# Designing a minibinder against bacterial dihydrofolate reductase

An aspartate stands out among the greasy side chains lining a pocket of bacterial dihydrofolate reductase, the target of this 81-residue minibinder. Every structure and binding effect described here is a computed prediction, not a measurement.

Target sequence: MNIIVAVDENWAIGCRGDLLVRIPADHKMFRNETLGKVVVLGRKTMDTFPGGLPLQGRTNIVLTRNPEYQVKDAVAVHSVEELLEEVKKYDSRDVYVIGGDSVYRLLLPYCDTAHVTKIDRAYEADAYFPNLDEDGEWEITADSEEQTYFDTTYHFVKYERKR

Starting binder: MSEEEIVEEFLRRMKERLRRRAREHGDPPGFFISSKELMEMAEEVLESLGSDMDVKDLLREFLQRPNVYHGKGSSYVYIEP

The predicted pose of the binder on its target:
Amino acid sequence: MNIIVAVDENWAIGCRGDLLVRIPADHKMFRNETLGKVVVLGRKTMDTFPGGLPLQGRTNIVLTRNPEYQVKDAVAVHSVEELLEEVKKYDSRDVYVIGGDSVYRLLLPYCDTAHVTKIDRAYEADAYFPNLDEDGEWEITADSEEQTYFDTTYHFVKYERKR
Amino acid sequence: MSEEEIVEEFLRRMKERLRRRAREHGDPPGFFISSKELMEMAEEVLESLGSDMDVKDLLREFLQRPNVYHGKGSSYVYIEP
């Protein structure tokens, strides 16, 4: 499975439930990478979407502990075990974990690829992604070179687990 | 009005509001709009047109457009001009 995430210099991903910064190319990259594929997300993340609607043009799998949770046009799973059974229906290269922070932490052990937007700034934050640069099990396999949006620079970086 | 005409009118009004806001603030081309404001605008447009179209159906149609980009875990949508 894949991770897709945007981080700042300190591997921060959010503050008070919001993204740290909004970059048009990051939104475009996200759509281009996931359209026609499978996304795995927490219920709180789906609740932030306009009208609470699932991401259009993708298979949405919502991981929640609430056994009574129902969602139109998405699949609800209630444990990591149930999620892993559900994703067997798909090529693992087509499955993307998109957050939030608890879902990233829970599912990272089952991921072998991470698409990381690295933003060259430090922001006030209360949510973090594990620093893959300090994890000996991960290596960079692609880097987009420096990109610019106004006064902000960033990179699209691909990490893969070492064999 | 057909549902397609309602969606086109929503898009026109939303872009007009965002263009004016960008000019007032000197923002670059393209627009971010929050999930909350997008929902509010959709409701306003339907009321103004006297339509009983479901607001979620309007949003679903808008969010499928090729120039509309939903972020990963973001409460904001990017609209390319």

That aspartate is the target's D26, and the binder's K72 reaches it from a loop. Each round makes its swaps on the running best, initially the starting binder, and is judged against it.

## Round 1: F32->Y and L59->Q

What happens when F32->Y and L59->Q add polarity to a binder strand and helix?

The result is a predicted loss. Y32 still lies against the target's R22, P24 and H27, trading its packing on I23 for a hydrogen bond to that residue's backbone. Q59 only grazes the target's P50, where leucine packed. Either swap may give up useful nonpolar contact.

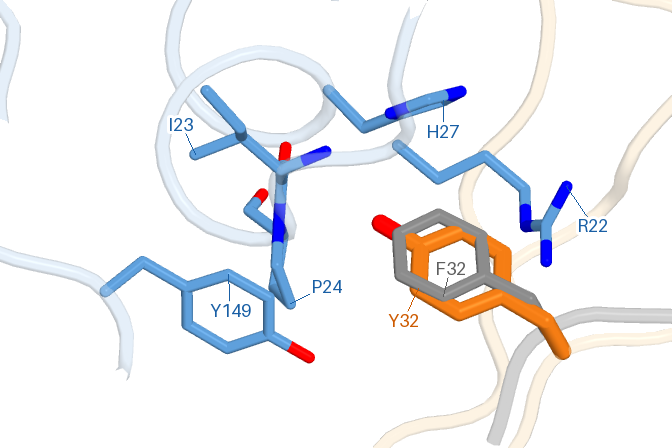
F32->Y beside the target's R22, I23, P24 and H27, with the old side chain gray, the new one orange and target residues blue. Throughout, dashed lines are the polar contacts of just the one model drawn; the text follows the consensus of the predictions, so the two can differ.

## Round 2: F32->Q and K72->L

How does the binder respond to F32->Q together with K72->L?

It is predicted to bind more weakly. Q32 merely brushes the patch that the ring covered. L72 fits against the target's I4, V5, F30 and I98, but cannot form lysine's salt bridge with D26. Both changes are plausible causes.

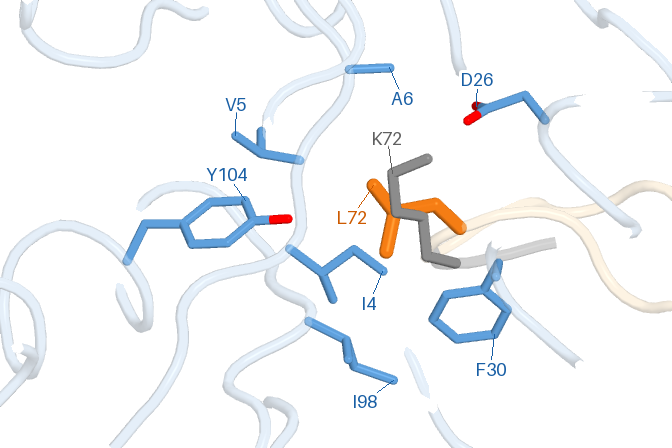
K72->L among the target's I4, V5, D26, F30 and I98.

## Round 3: P28->V and Y76->H

What do P28->V in a loop and Y76->H in the second strand bring?

They bring a predicted gain, and both enter the running best. H76 packs on the target's R22 as tyrosine did, and its backbone adds a hydrogen bond to H27. However, V28 gives up proline's contact with the target's F150, and the binder's R65 and P66 lose backbone bonds to R31. The contacts do not clearly explain the gain.

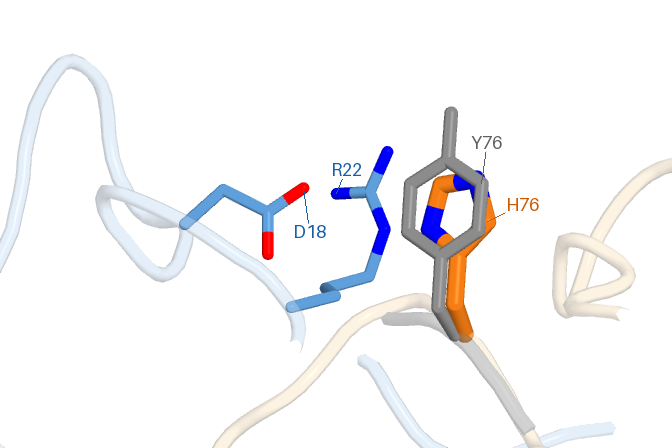
Y76->H near the target's D18 and R22.

## Round 4: L38->R and K72->R

How do two arginines, L38->R and K72->R, fare?

They give a large predicted loss. R72 retains lysine's pocket contacts and salt bridge, whereas R38 largely loses leucine's packing on the target's P50. The binder's S35 and K56 also lose hydrogen bonds to the backbone of the target's T48 and G51. This suggests that a long, charged side chain in the second helix unsettles the area around P50.

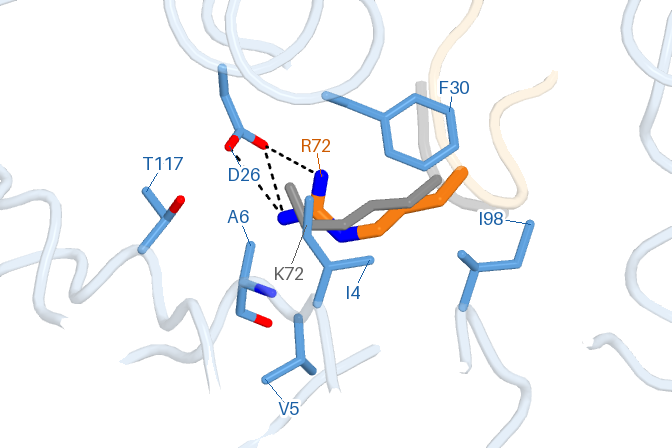
R72 from the K72->R swap, with the target's I4, V5, A6, D26 and F30.

## Round 5: R60->V and H70->V

And two valines, R60->V in the third helix and H70->V in the pocket loop?

This pair is predicted to be helpful and is carried forward. V60 keeps arginine's contacts with the target's L53 and Q56, and V70 keeps histidine's with F49 and L55. The binder's L59 now packs on L53, though G71 loses a backbone bond to H27. Compact nonpolar side chains probably suit these mostly greasy partners, but neither swap can be credited alone.

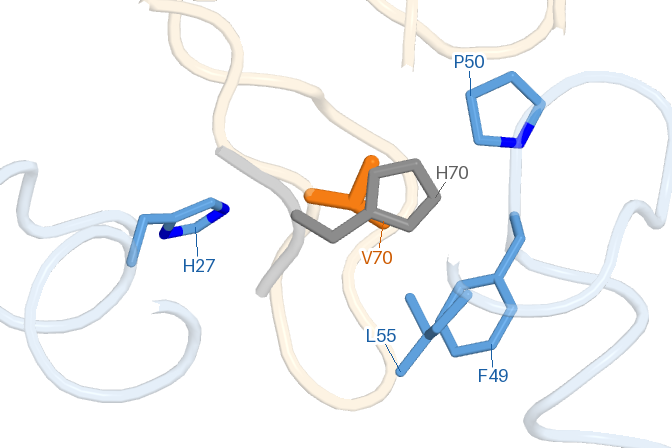
H70->V beside the target's F49, P50 and L55.

## Round 6: S35->F and L63->T

What follows when S35->F enlarges one helical side chain and L63->T shrinks another?

A large predicted loss follows. F35 packs on the target's T48, F49 and P50 but lacks serine's hydrogen bond to the T48 backbone. T63 scarcely reaches P50, where leucine rested. The binder's L38, K56 and L59 also lose contacts, suggesting that the helices sit less well.

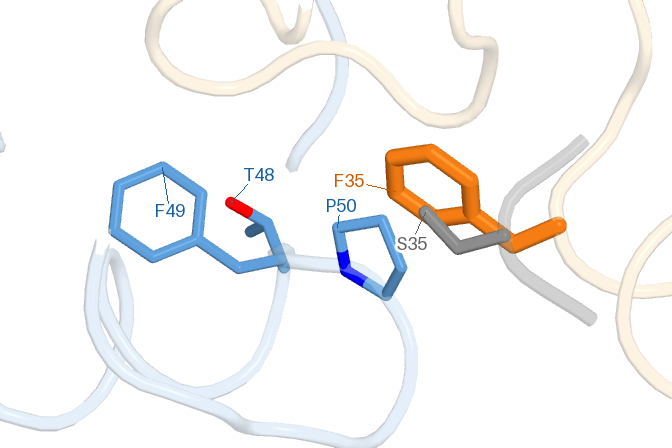
S35->F against the target's T48, F49 and P50.

## Round 7: F32->L and L59->V

What is the effect of two smaller nonpolar residues, F32->L and L59->V?

They are predicted to be harmful. L32 holds the target's R22 but lets go of I23, P24 and H27, while V59 still packs on L53. New packing by the binder's M39 and K56 does not compensate. Leucine seems a poor substitute for the ring's broad face.

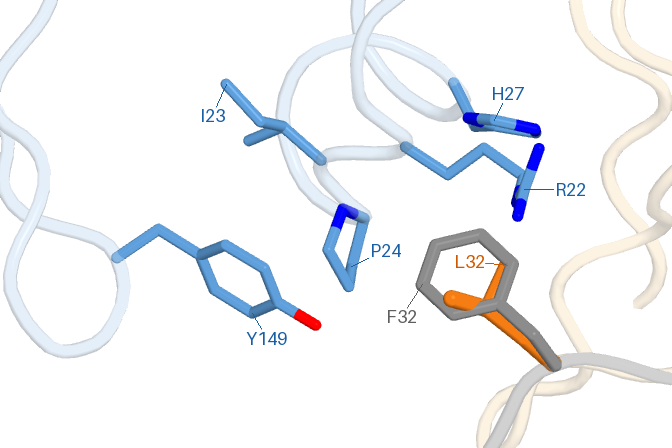
F32->L by the target's R22, I23, P24 and H27.

## Round 8: F32->L and V70->T

How does F32->L do alongside V70->T?

The design is predicted to bind more weakly. L32 again packs only on the target's R22. T70 keeps valine's contacts with F49 and L55, but brings a hydroxyl to that nonpolar surface. Either could be costly, despite new hydrogen bonds from the binder's S74 and H76.

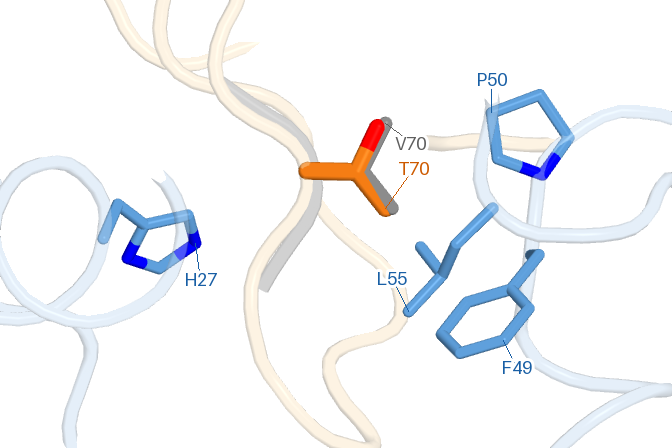
V70->T next to the target's F49 and L55.

## Round 9: F32->E and L63->Q

Where do the polar swaps F32->E and L63->Q lead?

They lead to a large predicted loss. E32 forms a salt bridge with the target's R22 but abandons the rest of the ring's patch. Q63 packs on the target's Q56 instead of P50, and the binder's K56 loses its bond to G51. The new ion pair apparently cannot repay what is lost.

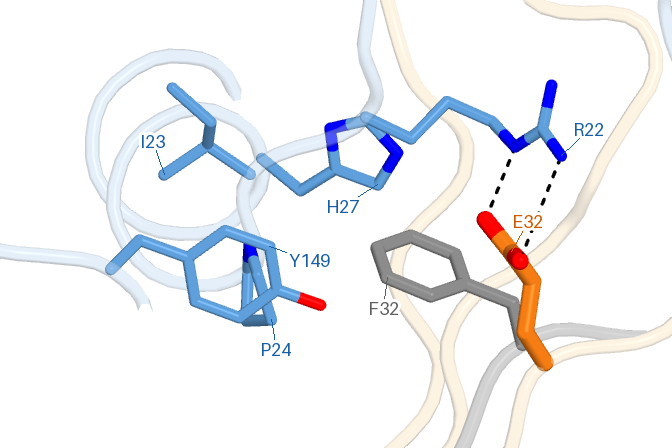
F32->E near the target's R22, I23, P24 and H27.

## Round 10: F32->L and S74->H

What if F32->L is paired with S74->H in the pocket loop?

The pair is predicted to be very harmful. H74 keeps serine's contact with the target's L19, adds R22 and H27, and forms a backbone bond to T48. L32, though, makes only glancing contact. The larger residue at 74 may compete with it for space around R22 and H27.

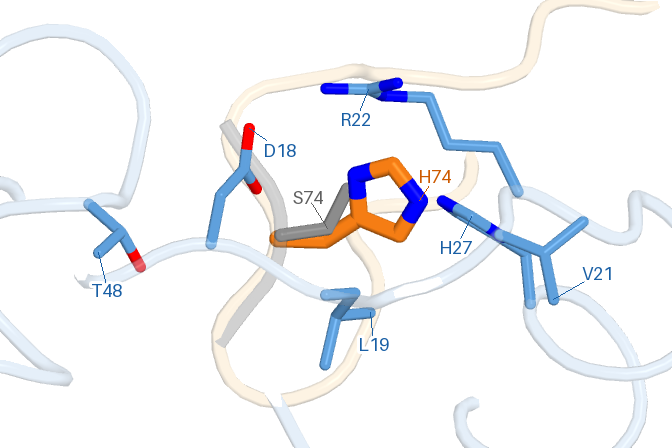
S74->H among the target's L19, R22, H27 and T48.

## Round 11: S35->F and K72->I

How do the nonpolar swaps S35->F and K72->I compare with the running best?

They amount to a predicted loss. F35 again exchanges a hydrogen bond for packing on the target's T48 and F49. I72 meets I4, F30 and I98 but drops the salt bridge. Leaving D26 without a polar partner in a greasy pocket could be costly.

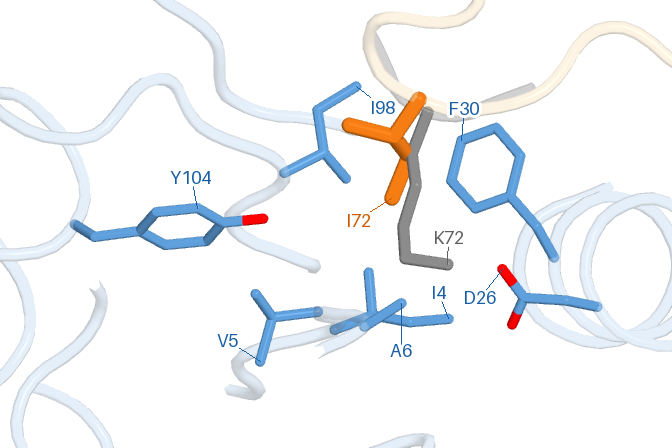
K72->I with the target's I4, D26, F30 and I98.

## Round 12: F32->Y and S74->K

What comes of F32->Y with S74->K?

The predicted loss is large, and the binder has no reliable modelled placement, so its new contacts cannot be read. Y32 was compatible with a defined complex in round 1, which casts suspicion on K74. A long, positive side chain may fit poorly where serine met the target's L19.

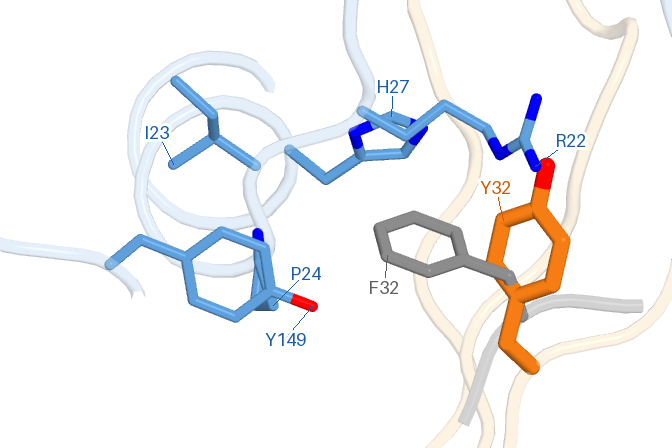
F32->Y laid onto the earlier design's pose, near the target's R22, I23, P24 and H27.

## Round 13: M39->I and K56->L

What do the helical swaps M39->I and K56->L do?

They are predicted to be very harmful, and the position of the binder becomes uncertain. M39 was only skimming the target's G51, while K56 bonded to the G51 backbone and packed on L53. Leucine's side chain cannot donate that bond, a possible cause, though I39 may also disturb the helices.

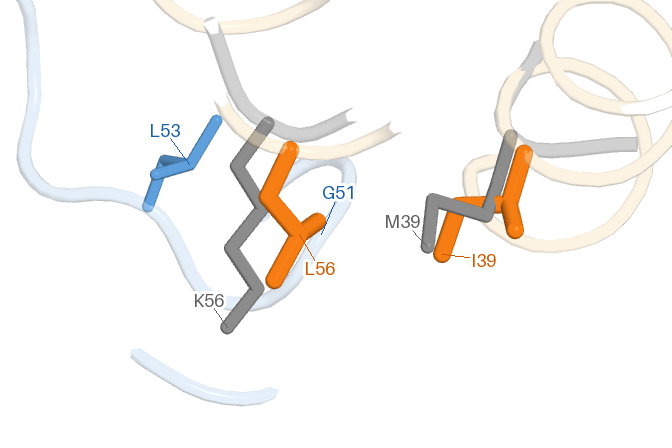
K56->L and M39->I laid onto the earlier design's pose, by the target's G51 and L53.

## Round 14: G71->Y and K72->P

How does the pocket loop take G71->Y and K72->P?

The binder is predicted to bind more tightly, and both swaps join the running best. Where glycine made little contact, Y71 packs on the target's L19, D26, H27 and F30 and hydrogen-bonds to D26. P72 gives up the salt bridge and packs on F30, F49 and I98. The binder's G73 gains backbone bonds to L19 and T48, while S35 and H76 lose their bonds to T48 and H27, and F32 leaves I23.

Unlike the L72 and I72 designs, this one supplies a replacement partner for D26. Proline may also stiffen the loop, though the two effects cannot be separated.

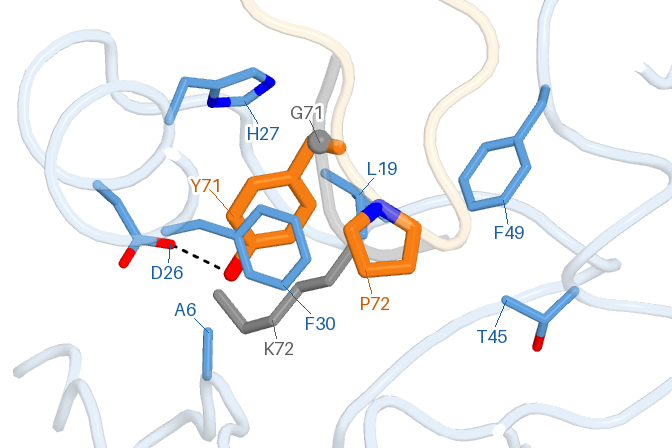
G71->Y and K72->P among the target's L19, D26, H27, F30 and F49.

## Round 15: V60->L and Y69->E

What happens with V60->L and, in the pocket loop, Y69->E?

The outcome is a predicted loss. L60 meets the target's L53 and Q56 just as valine did. E69 gains a salt bridge with R31 but loses tyrosine's packing on H27, and the binder's E80 stops packing on the target's K28. As in round 9, trading a ring for an ion pair may be the weakness.

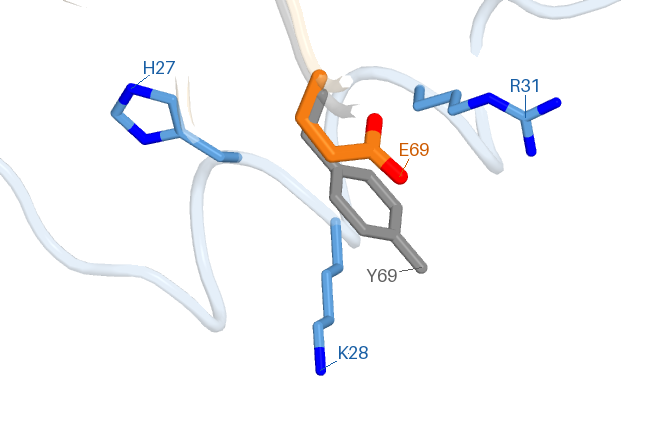
Y69->E beside the target's H27, K28 and R31.

## The overall best

The round 14 design is the best, carrying P28->V, Y76->H, R60->V, H70->V, G71->Y and K72->P. It shows a large predicted gain over the start, with a confidently modelled interface.

Final binder: MSEEEIVEEFLRRMKERLRRRAREHGDVPGFFISSKELMEMAEEVLESLGSDMDVKDLLVEFLQRPNVYVYPGSSHVYIEP

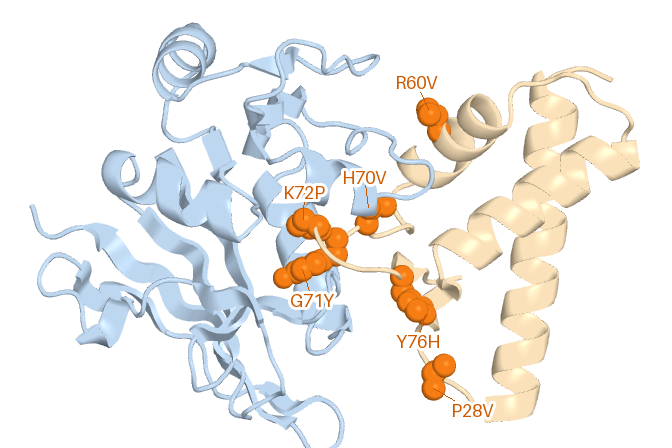
The final complex, with the target pale blue, the binder pale orange and side chains that differ from the start as orange spheres.

## What this target wants

Since swaps came in pairs, these preferences are inferences. The predictions favor a loop that fills the pocket while giving the target's D26 a polar partner, best achieved here by the binder's Y71 with P72. Around them, they favor an aromatic at 69, valine at 70 and a small residue at 74.

On the binder's strands, they favor F32 across the target's R22, P24 and H27, and keep H76 beside R22. On its helices, they favor a small S35 and nonpolar L38, L59, V60 and L63 around the target's P50 and L53, with K56 bonding to the G51 backbone.

They disfavor replacing F32, trading rings for salt bridges, adding bulk at 35 or 74, putting polar side chains in place of the helical leucines, and leaving D26 unpaired.